The site on this target, an 8-oxo-dGTP diphosphatase from a Clostridiales bacterium, poses a mixed chemical problem. Aromatic and aliphatic side chains, which favor burial, lie beside carboxylates that need water or a polar partner. The binder is a nanobody, numbered sequentially along its chain. All structures and binding outcomes described here are computed rather than measured.

Target sequence: MSEGHGEILVVAALIAGPPHNGLPTWLLTRRSTPGAGYGQWELPGGKVEPGESPADALVRELQEELSITARIGRRRHVLSYKYPARRVILISFEVESEEKTWQLSVHDEARFVTAAEALTLPLLPADFYLFDDLMN

Starting nanobody: QVQLQESGGGLVQAGGSLRLSCAASGNIFLRNPVGWYRQAPGKEREFVAAIARRGLTNYADSVKGRFTISRDNAKNTVYLQMNSLKPEDTAVYYCASFGLLYWGQGTQVTVSS

In the starting model, the nanobody's Pro33, Ala50, Ala52 and Phe98 gather around the target's helical Phe128. CDR2 also reaches the target's Leu119, Leu121 and Asp132, while CDR3 meets a strand at Tyr81.

## Trial 1: R53G

The mutation R53G, in CDR2, makes predicted binding much weaker than in the starting design. The binder's Arg53 lies against the target's Asp132, forming a salt bridge and hydrogen bonds that involve both backbones. With glycine, no reliable pose emerges. The likely cause is loss of the charge pair, perhaps compounded by a more flexible loop.

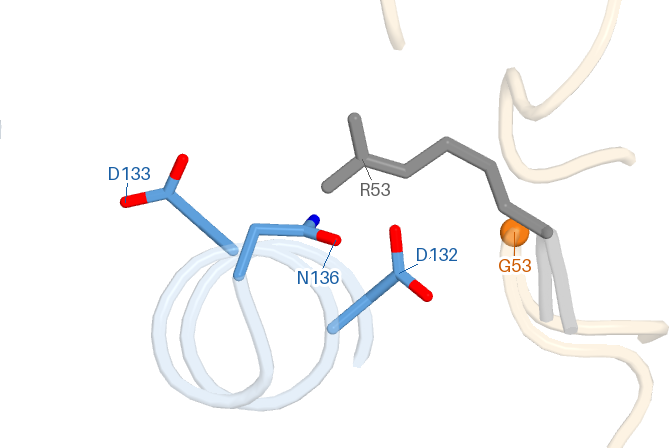
R53G overlaid on the earlier pose near the target's Asp132, Asp133 and Asn136, with the old side chain gray, the new one orange and target residues blue. Here and below, any dashes link polar atoms that lie close in one sampled model; the text goes by what most predictions agree on, which may be fewer bonds.

## Trial 2: A52L and F98I

Combining A52L in CDR2 with F98I in CDR3 gives far weaker predicted binding. The binder's Ala52 rests on the target's Phe128, while Phe98 contacts Pro125, Phe128 and Tyr129 and hydrogen-bonds through its backbone to Tyr81. The variant cannot be placed with confidence. Leucine may crowd the target, or isoleucine may cover less than the aromatic ring does, but the effects cannot be separated.

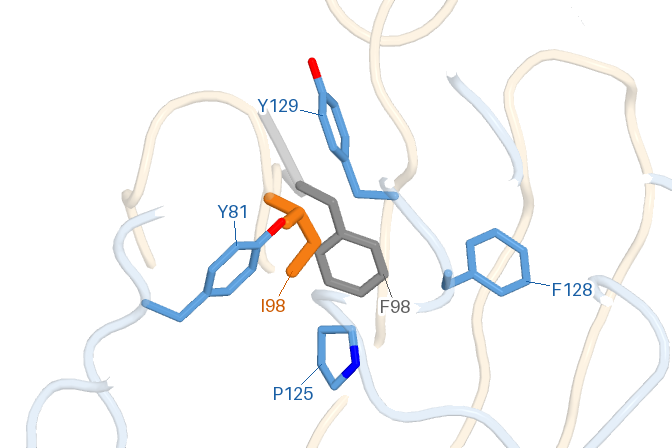
F98I superimposed on the earlier pose, with the target's Tyr81, Pro125, Phe128 and Tyr129.

## Trial 3: P33D

With P33D in CDR1, predicted binding is much weaker. The binder's Pro33 sits against the target's Phe128, Tyr129 and Asp132, and the aspartate variant has no dependable pose. A carboxylate plausibly fares poorly among aromatic rings and beside another acid, and proline's backbone constraint is lost too.

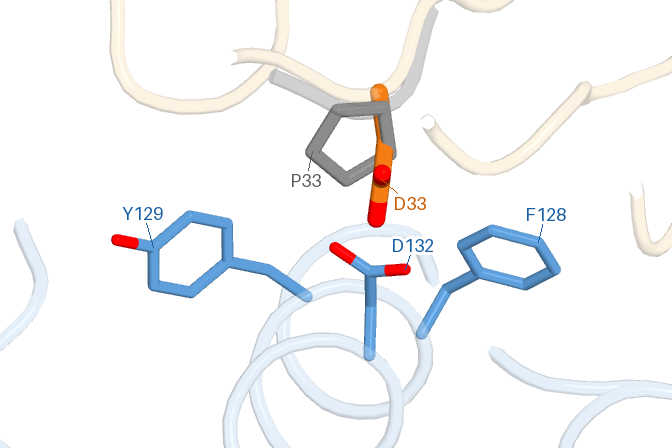
P33D overlaid on the earlier pose, beside the target's Phe128, Tyr129 and Asp132.

## Trial 4: L56I

Predicted binding is stronger with L56I in CDR2. The binder's leucine contacts the target's Leu119, whereas isoleucine reaches Ala116 as well. Because the side chains are isomers, the gain probably reflects shape, with the earlier branch point fitting this helical surface better. This variant becomes the running best.

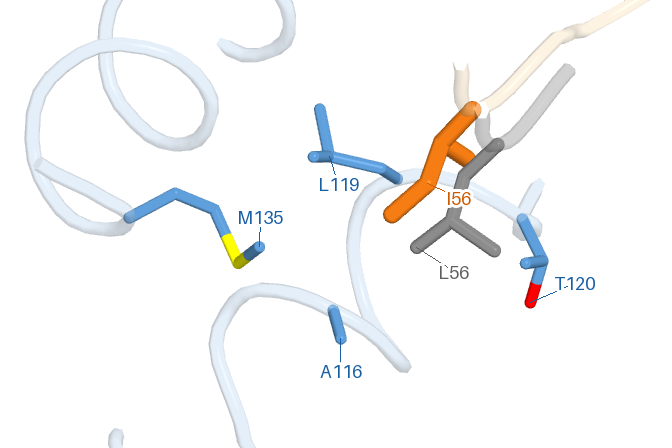
L56I among the target's Ala116, Leu119, Thr120 and Met135.

## Trial 5: A52E and L100E

A52E in CDR2 and L100E in CDR3 together leave predicted binding far weaker than in the running best. The binder's Ala52 lies on the target's Phe128, while Leu100 only grazes Ser80. No convincing pose remains. A larger, charged residue against Phe128 is a plausible cause, although neither mutation is tested alone.

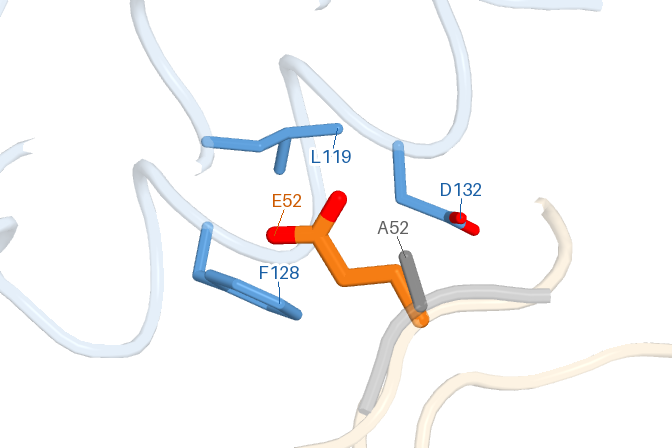
A52E superimposed on the earlier pose, with the target's Leu119, Phe128 and Asp132.

## Trial 6: L100A

L100A leaves predicted binding essentially unchanged. Both leucine and alanine merely brush the target's Ser80, suggesting that the longer side chain contributes little. Elsewhere, the binder's Arg54 loses a hydrogen bond to the backbone of the target's Met135. The running best stays as it is.

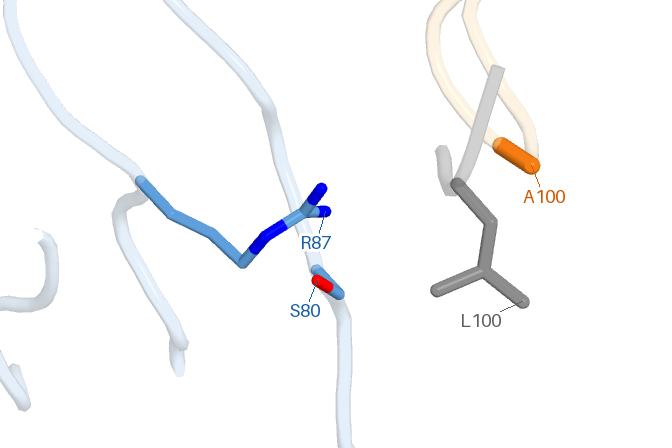
L100A near the target's Ser80 and Arg87.

## Trial 7: R54D

After R54D in CDR2, predicted binding is much weaker. In the running best, the binder's Arg54 leans on the target's Met135 and hydrogen-bonds to its backbone. The aspartate variant has no trustworthy pose. The reversed charge may be repelled by the target's nearby Asp132 and Asp133.

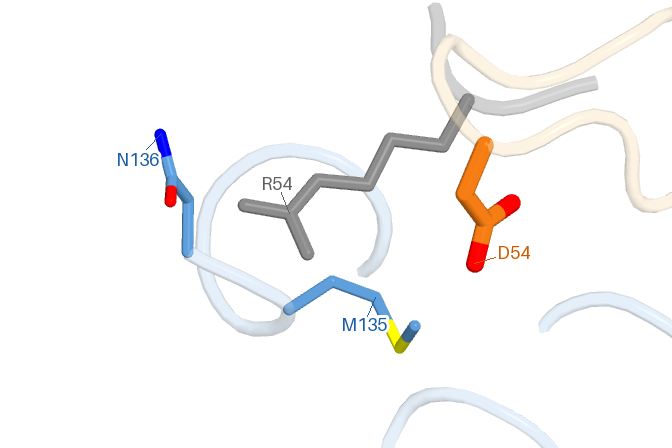
R54D beside the target's Met135 and Asn136.

## Trial 8: A50Y

A50Y, also in CDR2, yields far weaker predicted binding. The binder's Ala50 contacts the target's Phe128, and with tyrosine the complex cannot be modelled confidently. Aromatic rings often pair well, but a position where a methyl group already reaches the target probably has no room for one.

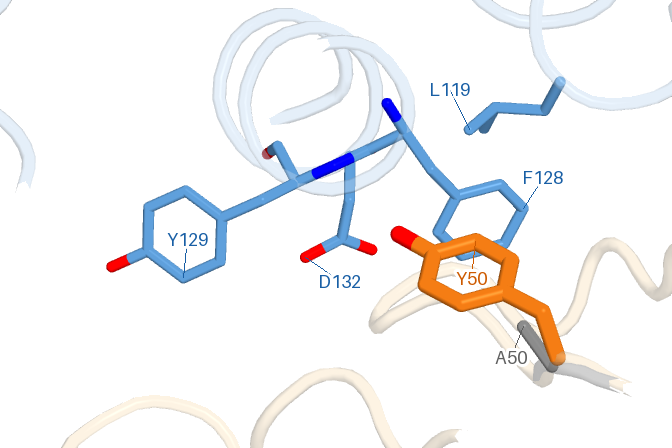
A50Y overlaid on the earlier pose, with the target's Leu119, Phe128, Tyr129 and Asp132.

## Trial 9: I28E

The CDR1 mutation I28E makes predicted binding stronger. Neither isoleucine nor glutamate holds a steady contact with the target, and the binder's framework Tyr37 loses its contact with the target's Pro125. The contacts therefore do not explain the gain. The running best now carries I28E and L56I.

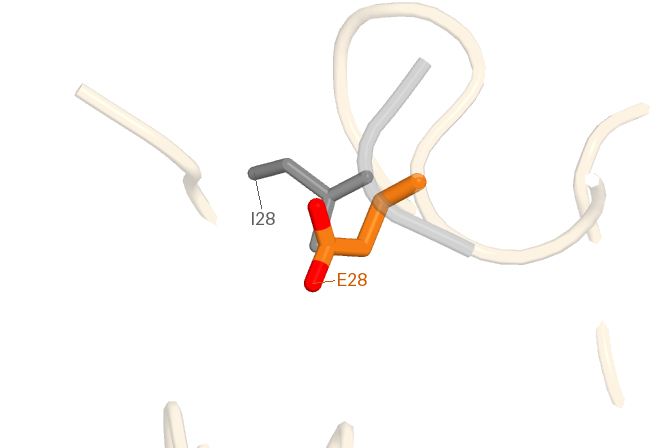
I28E, with no target residue near enough to draw.

## Trial 10: G99N

Predicted binding is weaker with G99N in CDR3. The binder's Gly99 lightly touches the target's Tyr81 and Tyr129, while asparagine presses against Tyr129. The closer contact brings no benefit, possibly because the amide is partly shielded from water without gaining a hydrogen bond, or because the loop needs glycine's flexibility.

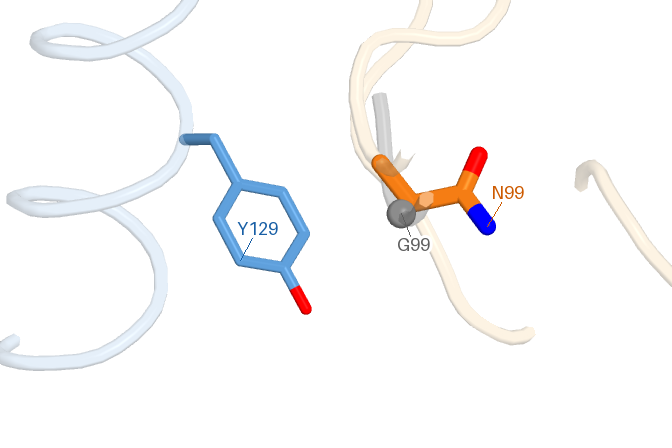
G99N next to the target's Tyr129.

## Trial 11: R54G

With R54G, predicted binding stays about the same. The binder's Arg54 here contacts the target's Met135 and hydrogen-bonds to its backbone and to Asn136, whereas glycine only skims Asp132. Meanwhile, the binder's Phe98 regains contact with the target's Tyr129. The arginine thus appears dispensable, suggesting that R54D suffers from the aspartate introduced rather than the bonds removed. The running best is retained.

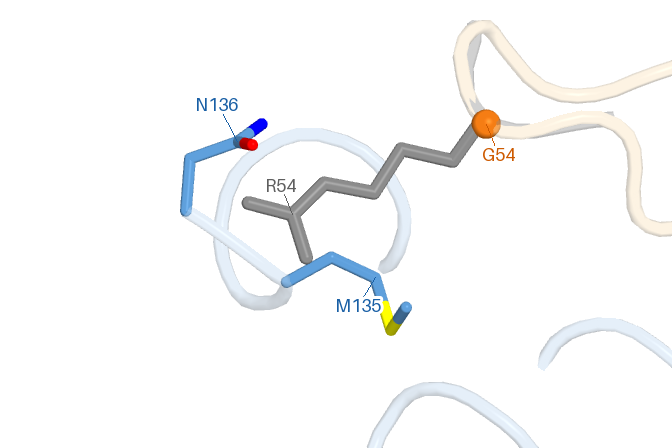
R54G near the target's Met135 and Asn136.

## Trial 12: N32R and R54K

Pairing N32R in CDR1 with R54K in CDR2 makes predicted binding much weaker. The binder's Arg32 hydrogen-bonds to the target's Tyr129, which Asn32 only grazes. Lys54 still contacts the target's Met135 but lacks the hydrogen bonds of Arg54.

The wider interface also shifts. The binder's Tyr37, Phe98 and Leu101 gain contacts with the target's Pro125, Tyr129 and Ser80, respectively. However, the binder loses a salt bridge from Arg53 to Asp133, the backbone hydrogen bond from Phe98 to Tyr81, and the contact of Leu101 with Tyr83. These losses may outweigh the gains, though neither mutation can be singled out.

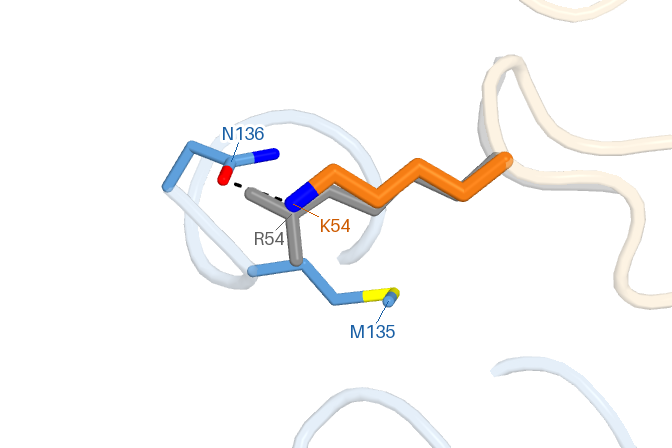
R54K beside the target's Met135 and Asn136.

## Trial 13: R54G and L100A

When R54G and L100A are combined, predicted binding is stronger. The binder's Gly54 gives up the contacts with the target's Met135 and Asn136 and just brushes Asp132. Ala100 lightly touches the target's Ser80 and Tyr81, as leucine does, and also Lys82. Each mutation alone makes little difference, although L100A is tested singly only before I28E. Trimming both side chains may let the loops settle better, but these faint contacts do not establish a cause. Both mutations join the running best.

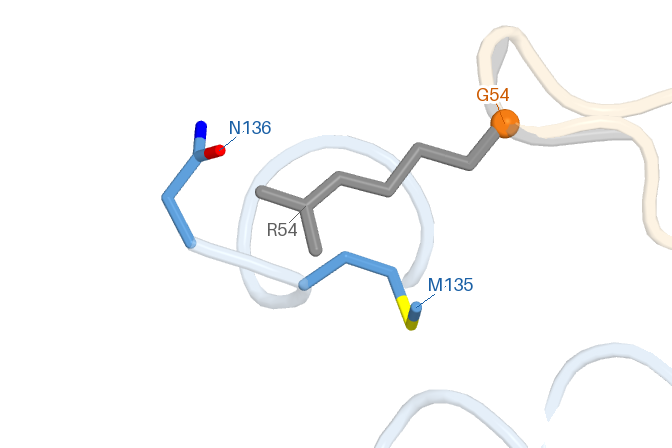
R54G with the target's Met135 and Asn136.

## Trial 14: I56F

I56F results in far weaker predicted binding. The binder's phenylalanine keeps isoleucine's contacts with the target's Ala116 and Leu119 and adds Thr120 and Met135. Broader contact evidently need not mean a better fit, and the bulky ring may disturb the seating of CDR2.

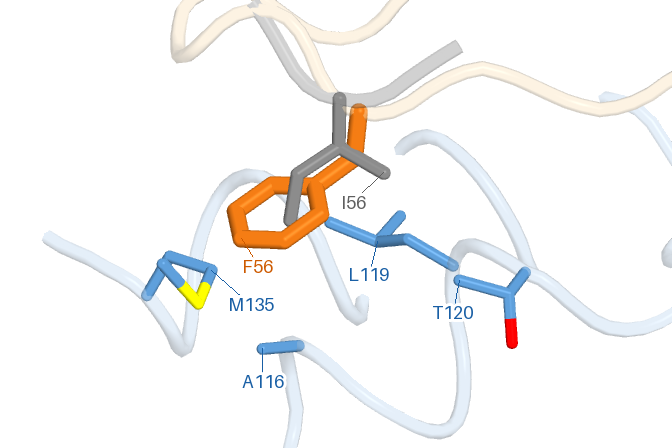
I56F among the target's Ala116, Leu119, Thr120 and Met135.

## Trial 15: P33L

Predicted binding is much weaker with P33L. The binder's Pro33 fits against the target's Phe128, Tyr129 and Asp132, but leucine gives no reliable pose. Since both a nonpolar and an acidic replacement are unfavorable, proline's compact shape or backbone constraint probably matters beyond its hydrophobicity.

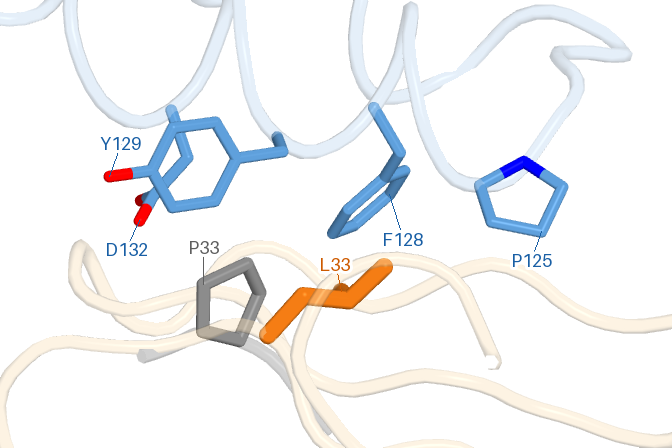
P33L superimposed on the earlier pose, with the target's Pro125, Phe128, Tyr129 and Asp132.

## The overall best design

The best design comes from trial 13 and carries I28E, R54G, L56I and L100A. Its predicted binding is much stronger than that of the starting nanobody, and its interface is modelled with confidence.

Final nanobody: QVQLQESGGGLVQAGGSLRLSCAASGNEFLRNPVGWYRQAPGKEREFVAAIARGGITNYADSVKGRFTISRDNAKNTVYLQMNSLKPEDTAVYYCASFGALYWGQGTQVTVSS

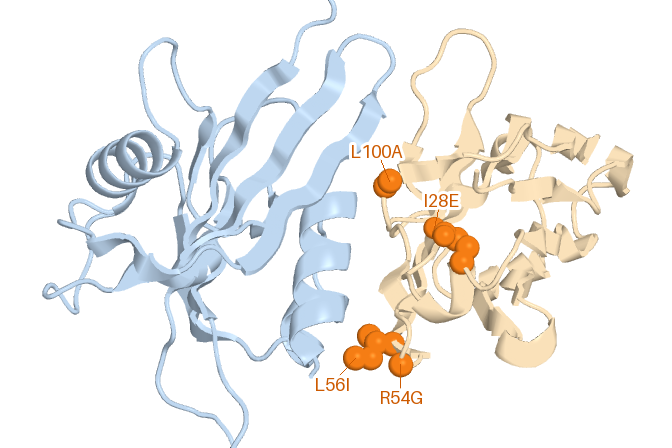
The final complex, with the target pale blue, the binder pale orange and side chains that differ from the start as orange spheres.

## What the target wants

The predictions favor a close nonpolar fit around the target's Phe128, supplied by the binder's Pro33, small residues at 50 and 52, and the ring of Phe98, although positions 52 and 98 are changed only in combinations. They also favor a positive Arg53 opposite the target's Asp132 and a compact, branched Ile56 against Ala116 and Leu119.

The final model adds hydrogen bonds from the binder's Asn58 to the backbone of the target's Leu119 and Leu121, and from the Phe98 backbone to Tyr81. The binder's Leu101 rests on the target's Tyr81, Tyr83 and Pro125.

Elsewhere on the binder, the predictions favor glycine at 99, small residues at 54 and 100 together, and, for unexplained reasons, glutamate at 28. They argue against replacing Pro33, removing the Arg53 side chain, placing aromatic bulk at 50 or 56, or putting an acid at 54, near the target's own carboxylates.